# Substitutions in a nanobody modelled against *Desulfuromonas* CheW

The nanobody (VHH) covered a surface of *Desulfuromonas* CheW made of β-strands and adjoining loops, where exposed valines and leucines lay among lysine, arginine and glutamate side chains.

Target sequence: MADSREQRILKQRAEQLARPDDTIEVGRLLPVVEFRLAQEVYAFELVQVKKVVPVSALVALPGAPSFIAGITHFSGQILSVVDLRSFFELPMPKNDSRQKLIILRNRDMKMAVLAEEVLGVRELEEQRLQTNLPTLTGVRERYLKGVSPDQTIVLDVAKILSDERLIVDQA

Starting nanobody: QVQLVESGGGLVQPGGRLRLSCAASGFTDDPDTSQWYRQSPGTERELVAAIFSDGVVIDYGDSVKGRFTISRDNAKTTVYLEMNSLKPEDTATYYCSAVHDDKQYWGRGTQVTVSS

Residues were numbered sequentially along each chain, without an antibody numbering scheme. In the starting complex, binder Asp32 (CDR1), Asp54 (CDR2) and Asp101 (CDR3) formed salt bridges with target Lys50, Lys51 and Arg105, respectively. Binder Leu47, Ile58 and Asp59 gathered around target Val121, while binder Gln35 and Val99 met target Leu46 and Val47. Framework residues Tyr37 and Arg45 extended the footprint to target Glu123 and Leu29.

All structures and outcomes came from computational prediction, and none was confirmed by experiment. Each variant was built from and compared with the working design, the best one at that point.

## 1. p.Thr33Asn

The CDR1 substitution p.Thr33Asn was predicted to be neutral. Threonine had only grazed target Leu46 and Val49, whereas asparagine rested against Leu46 and hydrogen-bonded to the Val49 backbone. The closer contact brought no evident advantage, and Thr33 was retained.

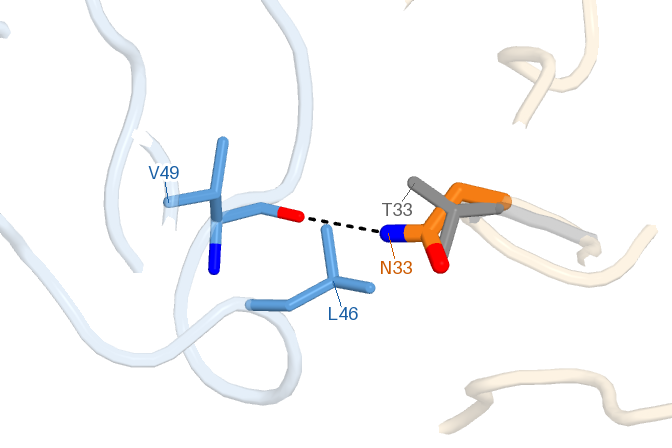
Binder p.Thr33Asn beside target Leu46 and Val49, with the old binder laid onto the new pose (old side chain gray, new orange, target residues blue). Each close-up shows one of several predicted models, with close polar atoms joined by dashes; the text goes by what most predictions agree on, which may be fewer bonds.

## 2. p.Asp32Thr + p.Asp59Gly

With p.Asp32Thr + p.Asp59Gly, in CDR1 and CDR2, predicted binding was reduced. Binder Asp32 had paired with target Lys50, and Asp59 had lain against target Gly120 and Val121, hydrogen-bonding to the latter's backbone. The variant could not be placed reliably and was discarded. Losing either aspartate may have been responsible.

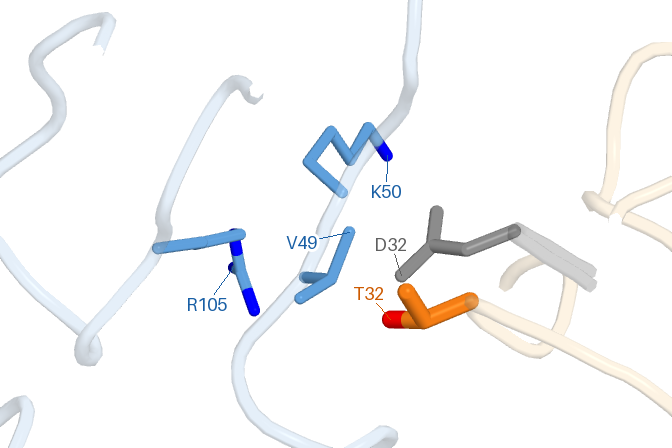
Binder p.Asp32Thr with target Val49, Lys50 and Arg105.

## 3. p.Asp102Tyr

In CDR3, p.Asp102Tyr was predicted to be strongly deleterious. The aspartate had hydrogen-bonded to the backbone of target Arg107, and no dependable pose emerged with tyrosine. A large, uncharged ring may have suited this basic edge of the site less than a small carboxylate did. Asp102 stayed.

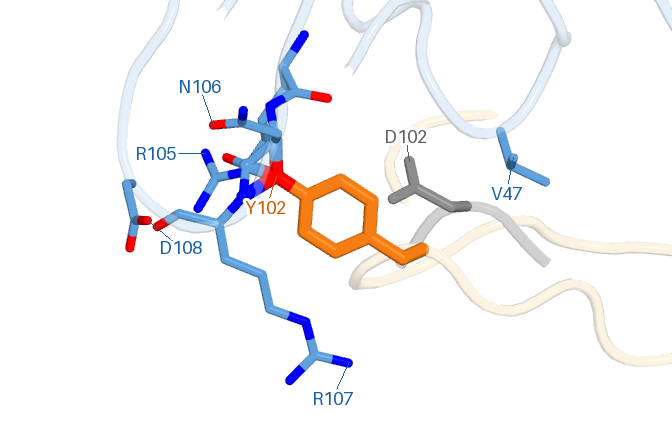
Binder p.Asp102Tyr near target Val47 and Arg105 to Asp108.

## 4. p.Asp102Leu

At the same position, p.Asp102Leu weakened the modelled interaction and was dropped. Its geometry was uncertain, so the fate of the bond to target Arg107 was unknown. Leucine is smaller than tyrosine but also uncharged, which suggested that the missing carboxylate contributed to both results.

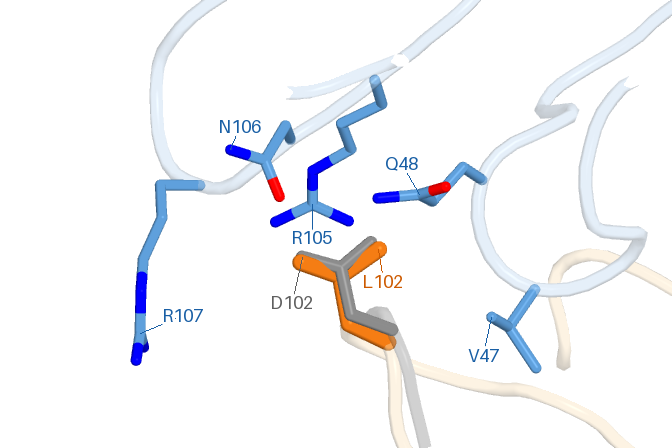
Binder p.Asp102Leu laid onto the earlier design's pose, near target Val47, Arg105 and Arg107.

## 5. p.Asp101His + p.Gln104Asp

The CDR3 pair p.Asp101His + p.Gln104Asp made the nanobody much less likely to bind, by the model. Binder Asp101 had formed a salt bridge with target Arg105, while Gln104 had brushed target Pro31 and Val47. Moving the negative charge along the loop left no trustworthy pose, and the two effects could not be separated. Neither substitution was kept.

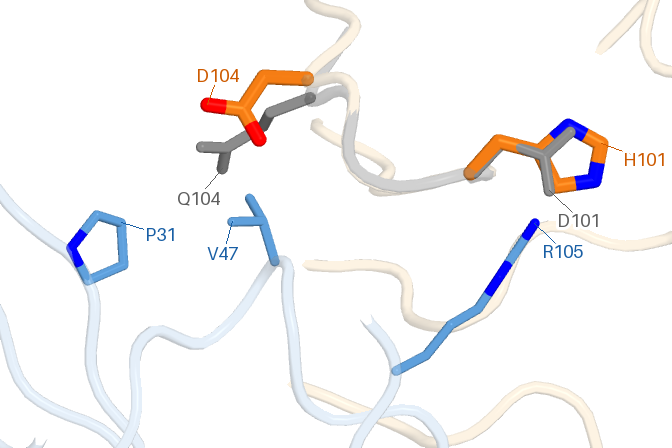
Binder p.Asp101His + p.Gln104Asp laid onto the earlier design's pose, with target Pro31, Val47 and Arg105.

## 6. p.Ile58Leu

After p.Ile58Leu in CDR2, the modelled interface improved greatly, and this variant became the working design. Both isomers lay against target Val121, so the contacts did not explain the gain. Leucine branches farther from the backbone and may have fitted this hydrophobic patch more comfortably.

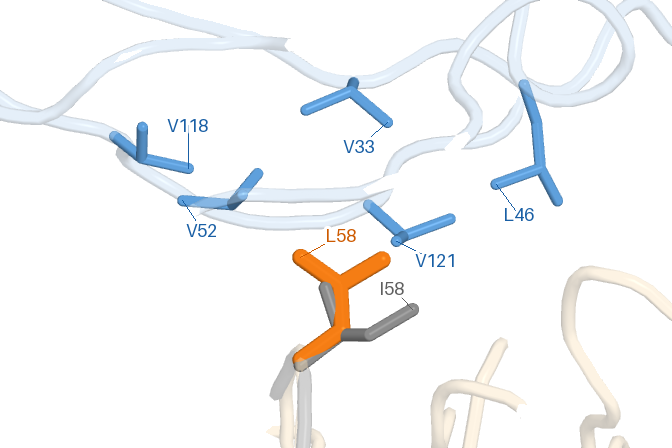
Binder p.Ile58Leu with target Val33, Val52, Val118 and Val121, the old binder laid onto the new pose.

## 7. p.Asp32Glu + p.Phe52Tyr

Combining p.Asp32Glu + p.Phe52Tyr, in CDR1 and CDR2, sharply reduced predicted binding. Binder Asp32 had paired with target Lys50, and Phe52 had covered target Lys50, Lys51 and Val52. The variant had no well-defined placement and was set aside. Both changes were conservative, but an added methylene or hydroxyl might have crowded this strand.

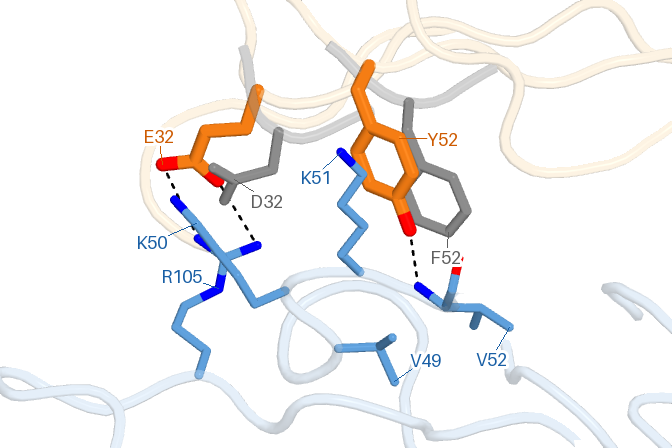
Binder p.Asp32Glu + p.Phe52Tyr with target Val49 to Val52 and Arg105.

## 8. p.Ser53Asp

The CDR2 substitution p.Ser53Asp was predicted to be beneficial and was carried forward. Serine had made no consistent target contact, whereas aspartate formed salt bridges with target Lys50 and Lys51. The pose shifted, and binder Phe52 also reached target Val49. Charge complementarity with the adjacent lysines was the likely source of the gain.

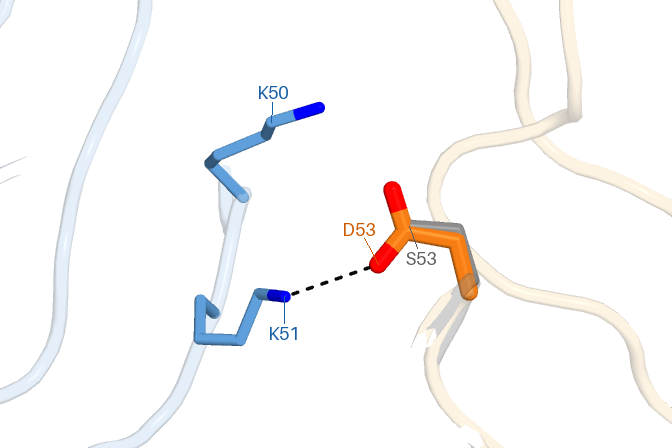
Binder p.Ser53Asp with target Lys50 and Lys51.

## 9. p.Asp54Phe + p.Gln104Trp

When p.Asp54Phe + p.Gln104Trp was introduced into CDR2 and CDR3, the modelled interface deteriorated markedly. Binder Asp54 had formed a salt bridge with target Lys51, and Gln104 had skimmed target Pro31, Leu46 and Val47. Without a reliable pose, lost charge and added aromatic bulk remained equally possible causes. The working design was unchanged.

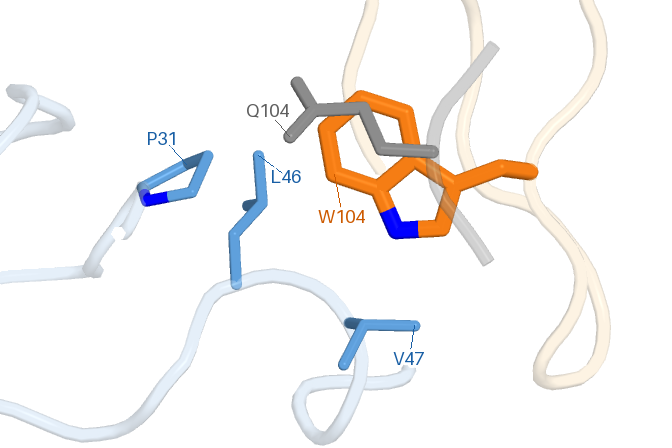
Binder p.Gln104Trp with target Pro31, Leu46 and Val47.

## 10. p.Asp32Glu + p.Asp59Phe

For p.Asp32Glu + p.Asp59Phe, in CDR1 and CDR2, the modelled interaction became much weaker. By now binder Asp32 bridged target Lys50 and Arg105, while Asp59 still bonded to the backbone of target Val121. The variant's position was unresolved, and it was rejected. Glu32 had again accompanied a large loss, but again with a second substitution that could have accounted for it.

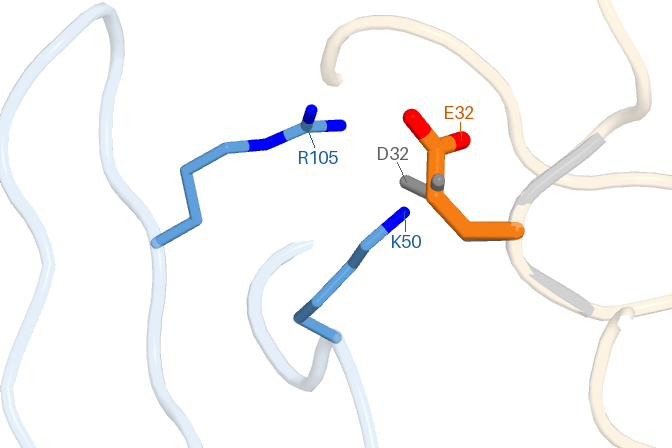
Binder p.Asp32Glu laid onto the earlier design's pose, with target Lys50 and Arg105.

## 11. p.Asp102Gly

The CDR3 variant p.Asp102Gly was less likely to bind, by the model, and was not adopted. Aspartate had formed a salt bridge with target Arg105 and a hydrogen bond to the Arg107 backbone; glycine made only glancing contact with target Val47. The nanobody shifted, and its Phe52 left target Val49. Since removing the side chain was unfavorable too, bulk alone seemed unlikely to explain the results at this position.

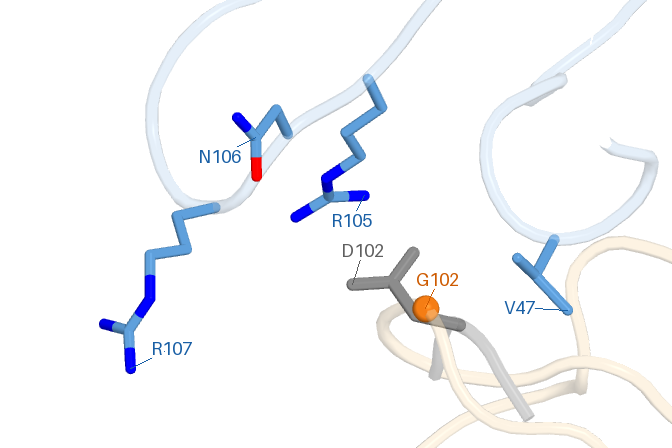
Binder p.Asp102Gly with target Val47, Arg105, Asn106 and Arg107.

## 12. p.Val56Ser

Introducing p.Val56Ser in CDR2 left predicted binding essentially unchanged. Neither residue engaged the target consistently, which probably explained the tolerance. The salt bridge from binder Asp53 to target Lys51 disappeared without clear cost. The working design kept Val56.

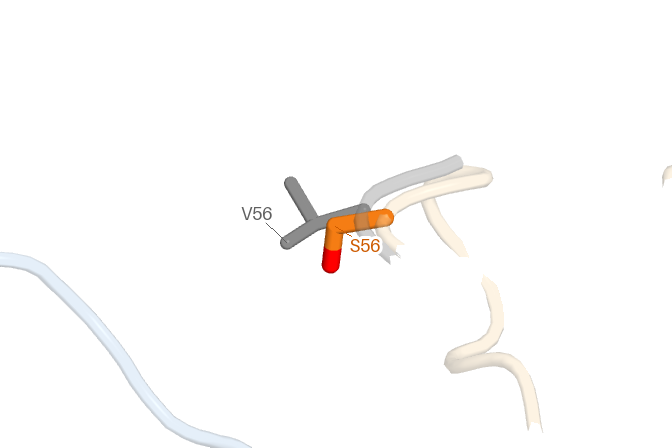
Binder p.Val56Ser, with no target residue close enough to be drawn.

## 13. p.Phe52Gln + p.Lys103Glu

Together, p.Phe52Gln + p.Lys103Glu, in CDR2 and CDR3, strengthened the modelled interaction, and both entered the working design. Binder Phe52 had spanned target Val49 to Val52. Glutamine touched just Lys51 and Val52 of that stretch but added a hydrogen bond to the Val52 backbone. The pose moved, bringing binder Leu58 against target Val52.

Binder residue 103 only brushed target Val47 before and after, although its charge reversal may have suited the basic surroundings. The gain could not be assigned to either substitution alone.

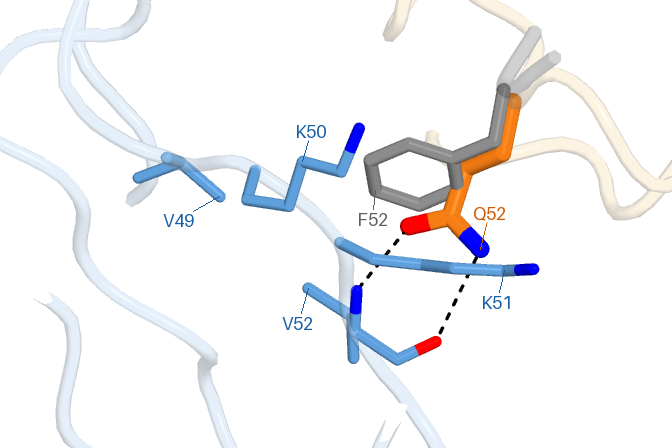
Binder p.Phe52Gln with target Val49, Lys50, Lys51 and Val52.

## 14. p.Leu58Met

In CDR2, p.Leu58Met was predicted to be neutral. Methionine kept leucine's contact with target Val121 but lost that with Val52, while in the shifted pose binder Asp53 formed a salt bridge with target Lys50. A flexible hydrophobic chain appeared acceptable here, but Leu58 remained.

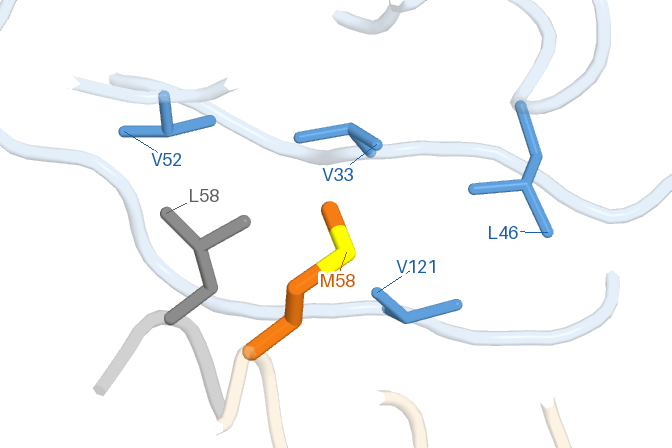
Binder p.Leu58Met with target Val33, Leu46, Val52 and Val121.

## 15. p.Leu58Phe + p.Asp101Asn

With p.Leu58Phe + p.Asp101Asn, in CDR2 and CDR3, the modelled interface deteriorated, and the pair was dropped. Phenylalanine kept leucine's contacts with target Val52 and Val121 and reached Val33. Binder residue 101 lay at the fringe of target Arg105 with either side chain. Elsewhere, binder Asp102 gained contact with target Asn106, and binder Gln52 lost target Lys51. The ring may have displaced CDR2, or the lost charge may have mattered at a distance.

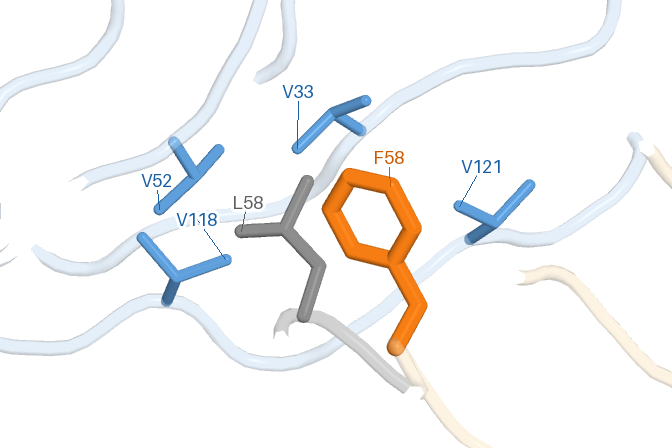
Binder p.Leu58Phe with target Val33, Val52, Val118 and Val121.

## 16. p.Asp32Asn + p.Leu58Gly

The CDR1 and CDR2 pair p.Asp32Asn + p.Leu58Gly was predicted to be highly deleterious and was not retained. It removed the charge that had paired with target Lys50 and Arg105, along with the side chain that had covered target Val52 and Val121. No credible pose remained, and either loss could have been decisive.

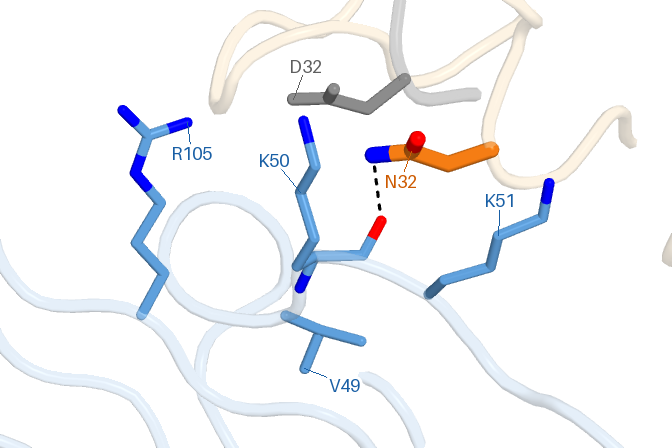
Binder p.Asp32Asn with target Val49, Lys50, Lys51 and Arg105.

## The resulting design

The best design carried p.Phe52Gln + p.Ser53Asp + p.Ile58Leu + p.Lys103Glu. Its predicted binding was greatly improved over the starting nanobody, and its interface was modelled with confidence.

Final sequence: QVQLVESGGGLVQPGGRLRLSCAASGFTDDPDTSQWYRQSPGTERELVAAIQDDGVVLDYGDSVKGRFTISRDNAKTTVYLEMNSLKPEDTATYYCSAVHDDEQYWGRGTQVTVSS

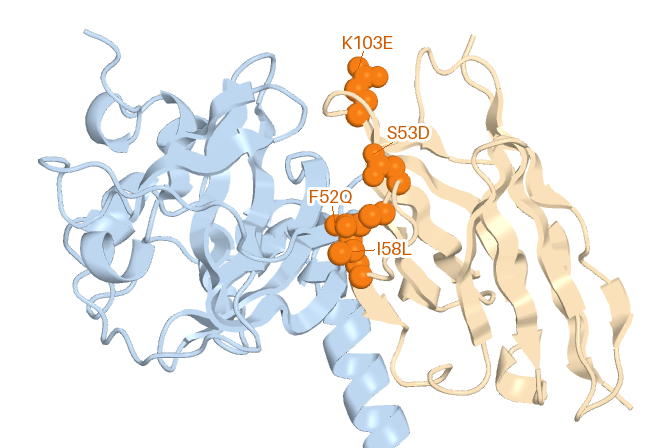
The whole final complex, with the target pale blue, the binder pale orange and side chains that differ from the start as orange spheres.

## What the predictions favored on CheW

Against target Val52 and Val121, the predictions favored a medium-sized hydrophobic side chain at binder position 58. Leucine far outperformed isoleucine, and methionine was comparable to leucine. Binder Leu47 and Ala50 also met target Val121, while Gln35 and Val99 covered the target's Leu46–Val47 loop, though these positions were not varied.

Facing target Lys50, Lys51 and Arg105, the model preferred short acidic side chains, supplied by binder Asp32, Asp53, Asp54 and Asp102. Single substitutions supported this at 53 and 102; evidence at 32 and 54 came only from pairs. Polar residues able to hydrogen-bond to the target's strand backbones, binder Gln52 and Asp59, completed the central interface, again supported only by paired changes.

The clearest things to avoid, by these predictions, were replacing binder Asp102 with an uncharged residue and returning to isoleucine at 58. Altering binder Asp32, Asp54, Asp59, Asp101 or Gln104, or placing glycine or phenylalanine at 58, also warranted caution, although each was disfavored only in combination.